# Designing a minibinder for Immunity protein 35

The target is Immunity protein 35 of a polymorphic toxin system from Saccharothrix coeruleofusca.

Target sequence: MTEPTHDPDQNLTRVLTRLAQDTAPRLFAIATYDTDTENDTIAAWGLAFPEHAYAVSTDSAFQIHTDTPQGALRHFDDGDTAPRLVWLPDNTATPTR

Starting sequence of the 65-residue binder: SSREKTTLYFKDKNGKPVDAIIETVDGVKTFYARNAGEKEFIEISKEELRELLEPFKPLIRFLDN

All structures and binding outcomes described here are computational predictions, and none comes from an experiment.

## The second helix and the first strand

The first substitution is R61→Y, in the binder's second helix. The arginine lies against target D78 and G79 and hydrogen-bonds to the backbone of D78. For binding, keep or toss? Keep: predicted binding improves greatly, and this variant becomes the reference, the design against which further changes are judged. The tyrosine gives up the hydrogen bond but covers target D77 as well as D78 and G79. A broad ring probably fits this loop better than a flexible charged chain, despite the loop's acidity.

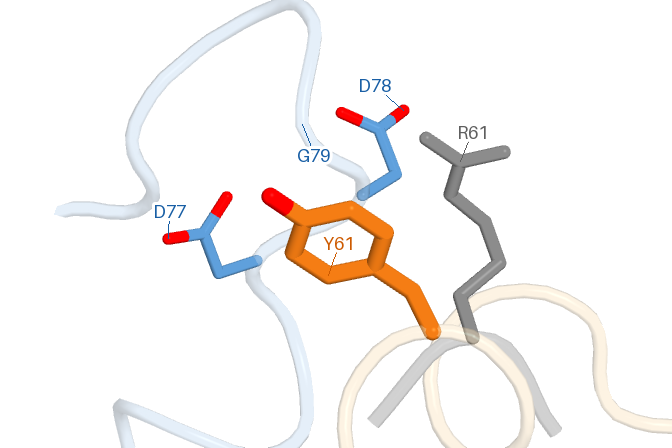
R61→Y beside target D77, D78 and G79, with the old side chain in gray, the new one in orange and target residues in blue. Only one of the repeated predictions is pictured each time, with dashes for its possible hydrogen bonds; some don't hold up in repeat predictions, and the text doesn't count them.

Binder L8, in the first strand, rests on target I64. Is L8→N harmful or helpful? Very harmful, by prediction. The asparagine leaves I64, touches target F62 and hydrogen-bonds to target H75. That bond seems a poor return for placing a polar amide, which is costly to strip of water, among hydrophobic side chains.

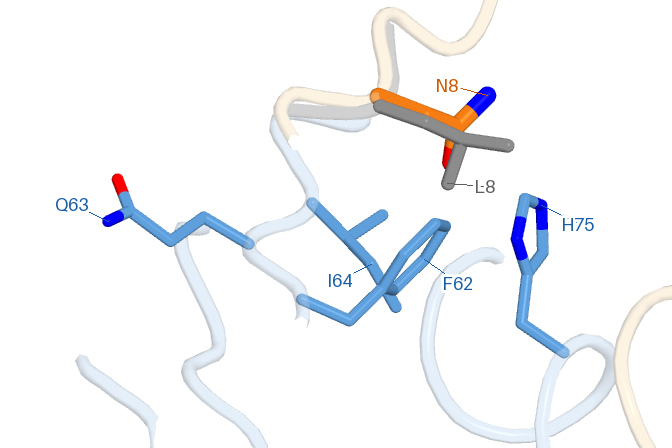
L8→N with target F62, Q63, I64 and H75.

## Around the target's two strand and helix patches

Binder F56 sits in a loop and contacts target A61 and F62. How does the F56→Y variant fare against the reference? It is predicted to fare better, and it becomes the new reference. In this model the tyrosine touches only target F62, so the contacts do not explain the gain.

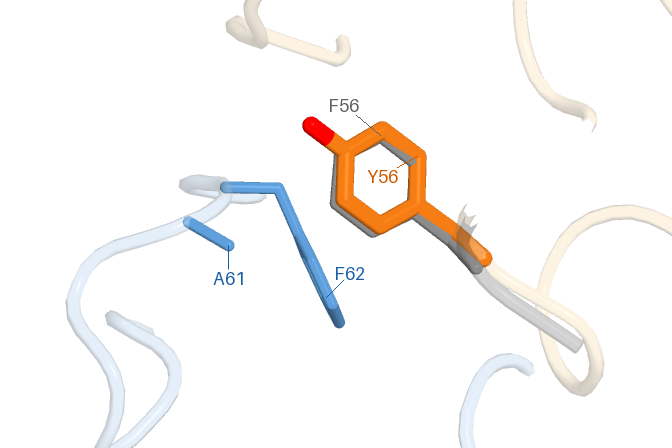
F56→Y with target A61 and F62.

The binder has an F62 of its own, in the second helix, lying against target R74 and H75. Is F62→Y likely to hurt the interaction? Yes, the prediction is that it does. The tyrosine keeps the same partners, which leaves the cause unclear. Perhaps the site has no good place for the added hydroxyl.

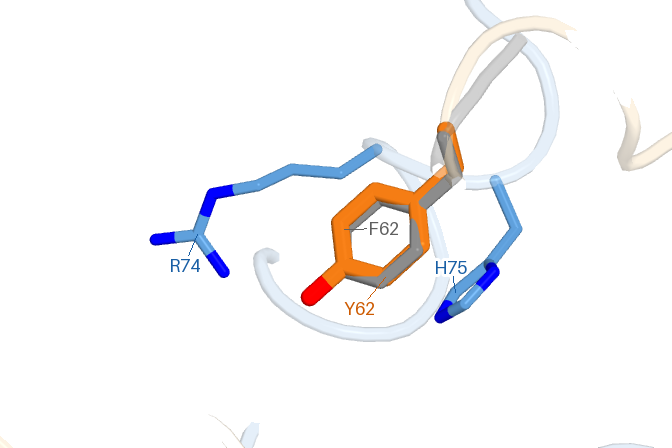
Binder F62→Y with target R74 and H75.

Binder Y61 spans target D77, D78 and G79. Is the interaction likely to be reinforced by Y61→N? No, it is expected to be severely undermined. The asparagine reaches only D78, which suggests that a short side chain leaves too much of the loop uncovered.

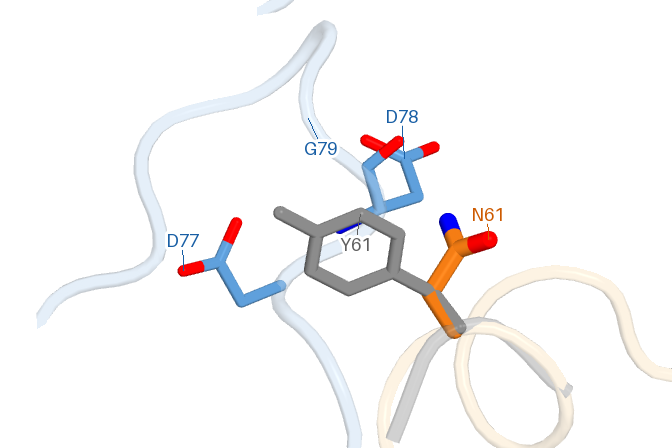
Y61→N with target D77, D78 and G79.

Binder T6, in the first strand, touches target T66 and H75 and hydrogen-bonds to H75. How does T6→S alter the interaction? The modelled interaction is enhanced, and S6 joins Y56 and Y61 in the reference. Serine keeps both the contact and the bond with H75 but no longer leans on T66. Shedding threonine's methyl group may ease a tight fit while preserving the useful hydroxyl.

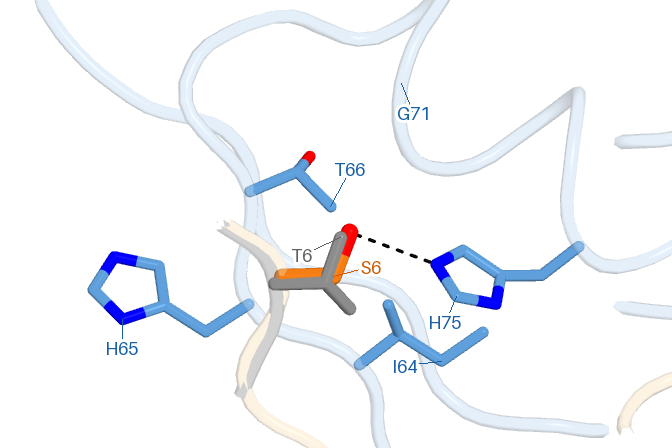
T6→S with target I64, H65, T66, G71 and H75.

## The first helix

Binder E47, in the first helix, has no lasting contact with the target. Would you keep or toss E47→D? Either would do: predicted binding is about the same, and the reference retains E47. The aspartate also stays clear of the target, and shortening a side chain there without changing its charge would be expected to matter little.

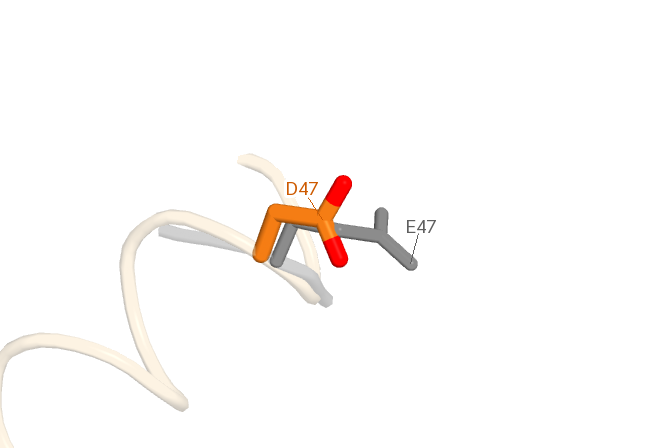
E47→D, with no target residue near enough to be drawn.

## The acidic loop and the surface around target H75

Y61→K replaces the binder ring that covers target D77, D78 and G79 with a positively charged chain. Is that harmful or helpful? Very harmful, the prediction suggests. The lysine hydrogen-bonds to the backbone of D78, as the original arginine did, but loses D77 and G79. Neither basic residue forms a salt bridge here, so covering the loop appears to count for more than opposing its charge.

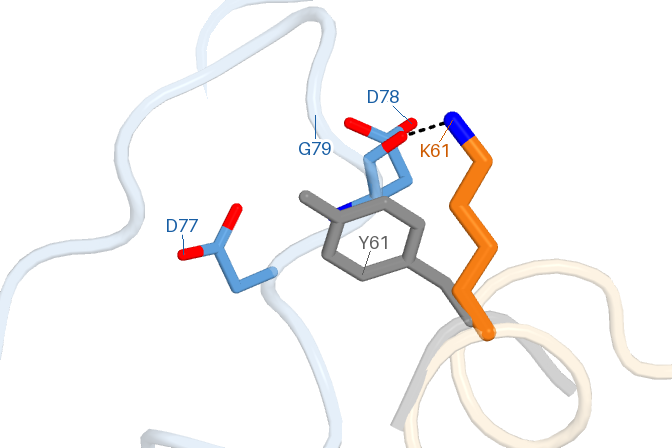
Y61→K with target D77, D78 and G79.

L8→Y puts an aromatic ring where the binder's leucine meets target I64. How does this variant compare with the reference? It is predicted to fare much worse. The tyrosine still touches I64 and adds a contact and a hydrogen bond with target H75, but binder S6 no longer rests against H75. The ring may crowd its neighbor out. As with asparagine, a new bond from this position to H75 does not make up for the lost leucine.

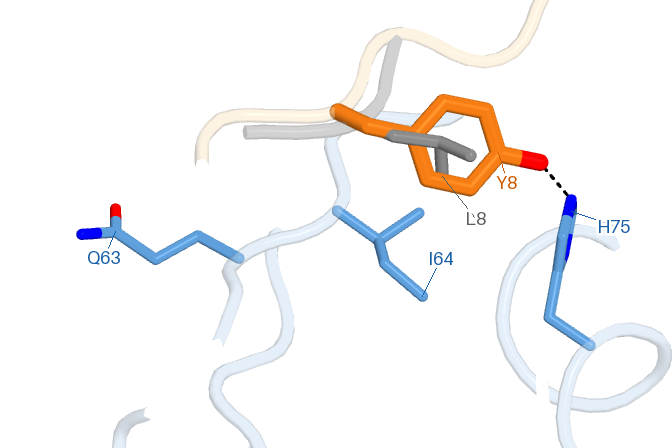
L8→Y with target Q63, I64 and H75.

L8→I exchanges the same leucine, the partner of target I64, for its isomer. Is this likely to hurt the interaction? No, predicted binding stays about the same, and the reference keeps L8. The isoleucine only grazes target F62, Q63 and H75, and no longer sits on I64. Taken together, the variants suggest that a medium-sized, nonpolar side chain matters more here than that particular contact.

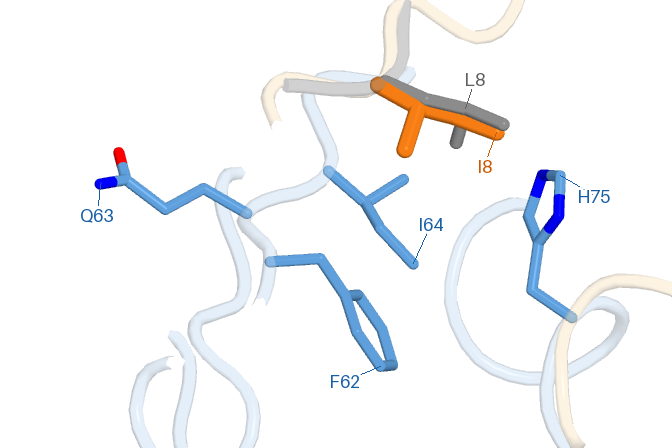
L8→I with target F62, Q63, I64 and H75.

Binder F62 lies against both R74 and H75 in the target's helix. Is F62→L likely to reinforce the interaction? No, it is predicted to undermine it. Leucine holds on to H75 but loses R74. It is hydrophobic too, but probably lacks the reach and flat face needed to meet both residues.

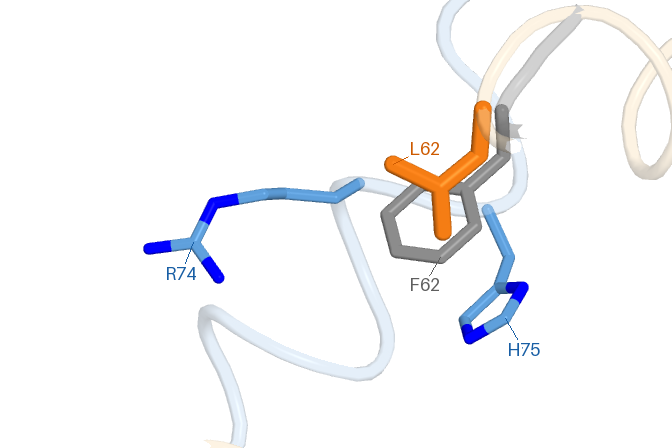
Binder F62→L with target R74 and H75.

Binder S6 touches target H75 and hydrogen-bonds to it. What does S6→Q do to the interaction? It is sharply diminished in the prediction, although the glutamine keeps the bond and the contact with H75 and also reaches target T66. Both threonine and glutamine touch T66 and both trail serine, so space at this position seems limited.

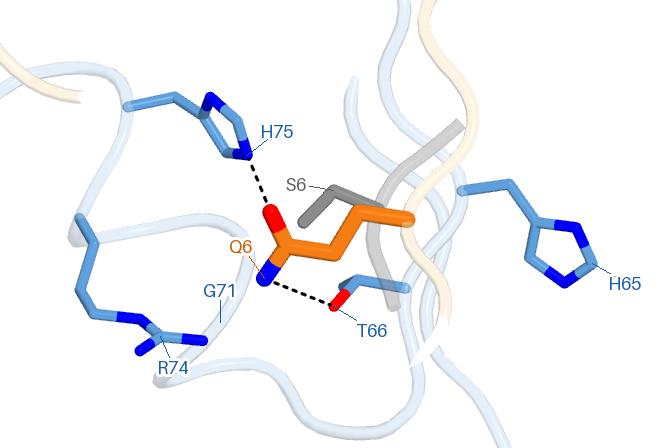
S6→Q with target H65, T66, G71, R74 and H75.

Y61→N comes up again, now in a reference that carries S6, with the tyrosine still spread over target D77, D78 and G79. Keep or toss? Toss: predicted binding worsens, though less steeply than before. The asparagine makes only glancing contact with D77 and D78. The size of the loss differs, but both results point to a need for broad coverage of the loop.

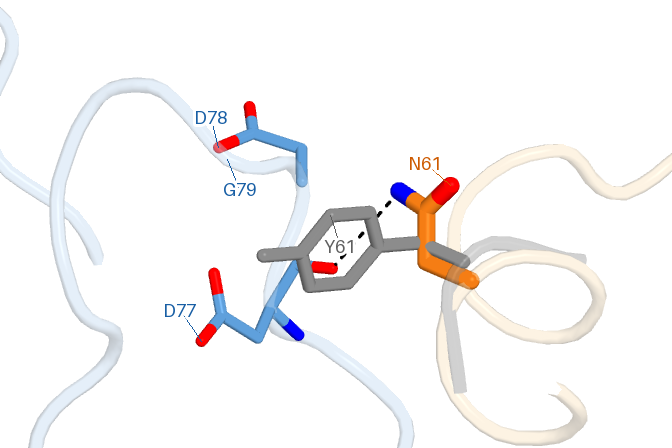
Y61→N in the S6 background, with target D77, D78 and G79.

## The paired strands and their flanking side chains

Binder T7 pairs with the target's strand through a backbone-to-backbone hydrogen bond with H65. Is T7→W harmful or helpful? Harmful, according to the prediction. The backbone bond survives and the tryptophan gains no new partner, so the contacts give no clear reason. Threonine's branched side chain favors strand geometry, which may be part of its value.

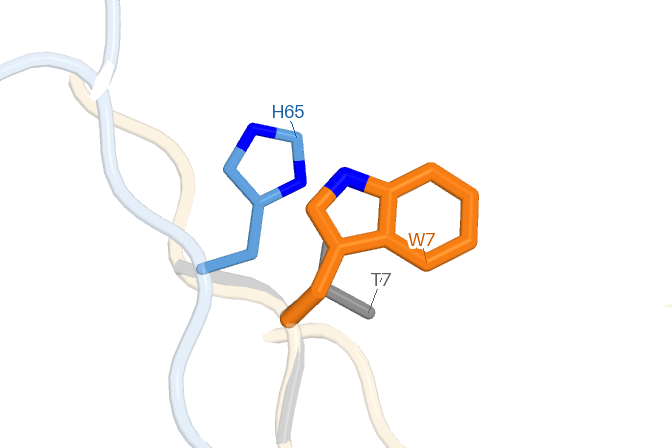
T7→W with target H65.

F62→A removes the binder ring that meets target R74 and H75. How does this variant fare against the reference? Its predicted binding is far worse. Alanine retains contact with H75 alone, as leucine does, but offers much less surface. The larger loss is consistent with a site that needs filling, although the tyrosine result shows that size is not the whole story.

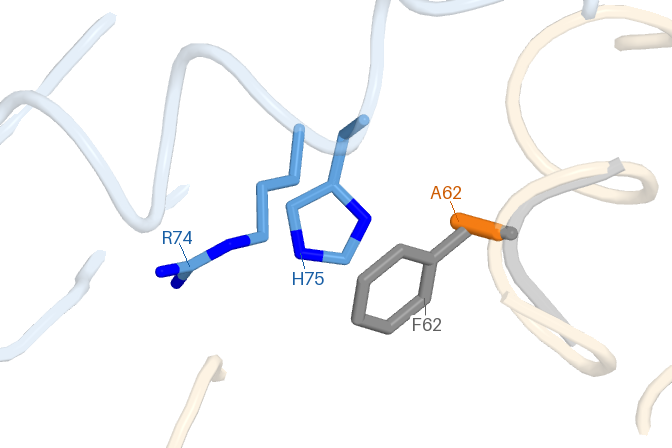
Binder F62→A with target R74 and H75.

In the current reference, binder Y56 contacts both A61 and F62 of the target. Is Y56→Q likely to hurt? Yes, binding is expected to weaken. The glutamine touches target F62 but not A61. A flexible amide is probably a poorer partner than an aromatic ring for this nonpolar patch.

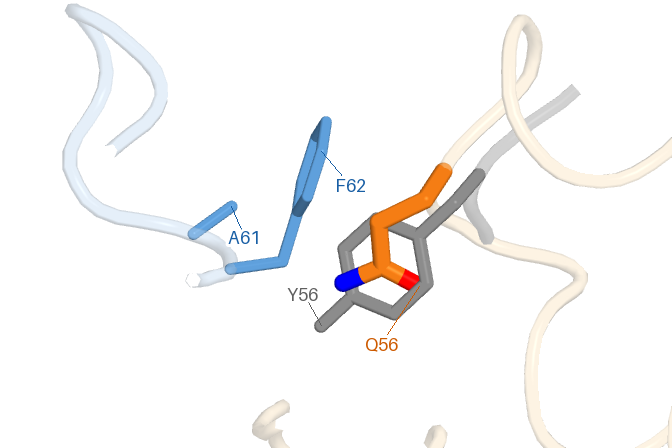
Y56→Q with target A61 and F62.

Binder K5, in the first strand, only brushes target H65, T66 and D67. Is the interaction likely to be reinforced by K5→E? No, it is predicted to stay much as it is, and the reference keeps K5. The glutamate variant forms a hydrogen bond to D67 that involves the backbone. Even a reversal of charge near this aspartate makes little difference, presumably because the side chain is mostly exposed to water.

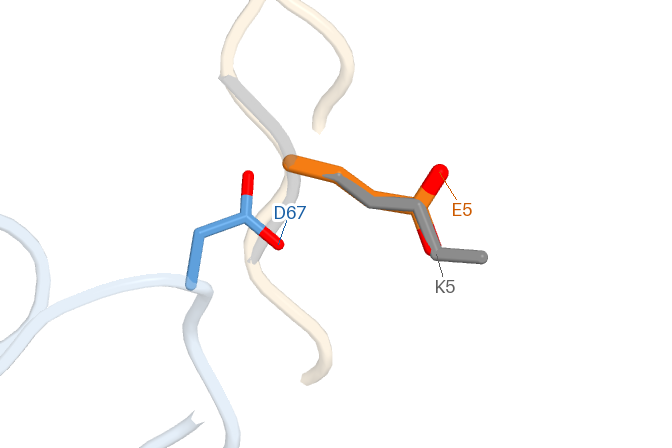
K5→E with target D67.

Y56→N puts a short amide in place of the binder ring that touches target A61 and F62. How does it alter the interaction? The computed interaction is diminished. Like glutamine, asparagine keeps only the contact with target F62. Tyrosine came out ahead of phenylalanine even in a model without the A61 contact, so the missing ring is the likelier cause.

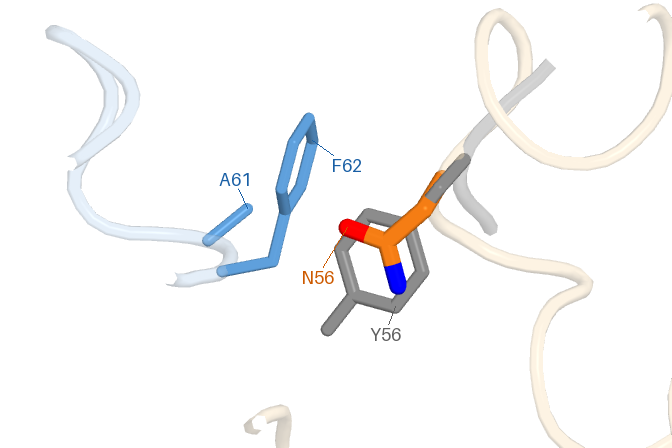
Y56→N with target A61 and F62.

K5→R preserves the positive charge of the binder lysine that skims target H65, T66 and D67. Keep or toss? Either: predicted binding is essentially unaffected, and K5 stays. The arginine passes just as lightly over the same residues, supporting the view that this side chain contributes little.

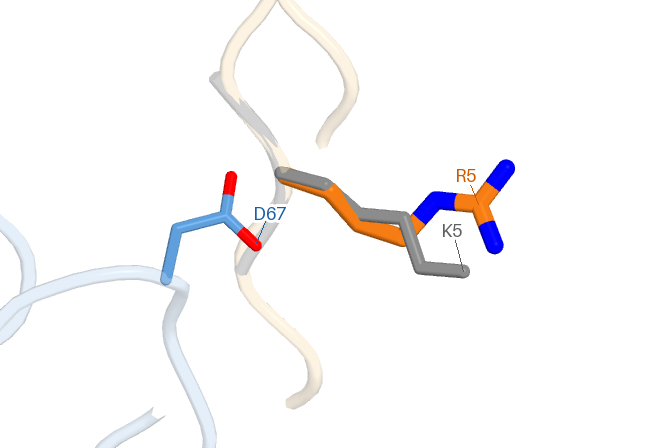
K5→R with target D67.

## The complex as a whole

The best design carries T6→S/F56→Y/R61→Y. It is predicted to bind far better than the starting design, and its interface is modelled with confidence.

Its sequence: SSREKSTLYFKDKNGKPVDAIIETVDGVKTFYARNAGEKEFIEISKEELRELLEPYKPLIYFLDN

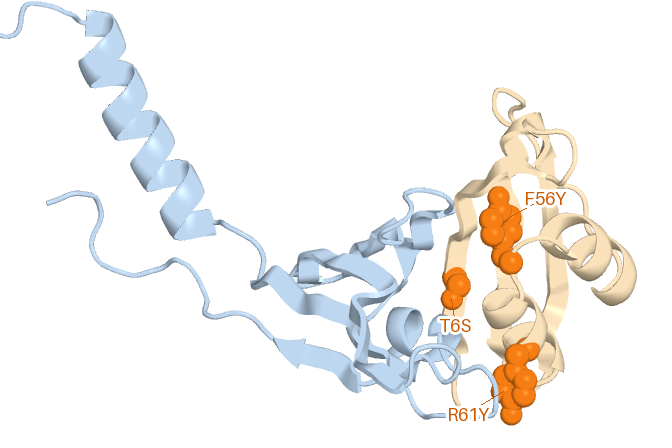
The whole final complex, with the target in pale blue, the binder in pale orange and the side chains that differ from the start as orange spheres.

## What this target wants from a binder

The modelled interface rests on a paired strand, with binder T7 and Y9 making backbone hydrogen bonds to target H65 and Q63. Binder E4 forms a salt bridge with target R74, and binder L59 lies against target F62 and H75. E4, Y9 and L59 were never varied, so their preferences remain untested.

Along the binder's strand, the predictions favor modest side chains. Position 6 does best with a small serine that can hydrogen-bond to target H75, position 7 prefers threonine to tryptophan, and position 8 suits leucine or isoleucine. Binder positions 5 and 47 tolerate the substitutions tried.

In the binder's loop and second helix, the predictions favor aromatic rings: tyrosine at 56 against target A61 and F62, tyrosine at 61 across target D77, D78 and G79, and phenylalanine at 62 against target R74 and H75.

They argue against glutamine at binder position 6, asparagine or tyrosine at 8, amides at 56, basic residues or asparagine at 61, and either a smaller side chain or an added hydroxyl at 62. In these models, a side chain whose size and shape suit the site generally does more than an extra hydrogen bond or an opposite charge.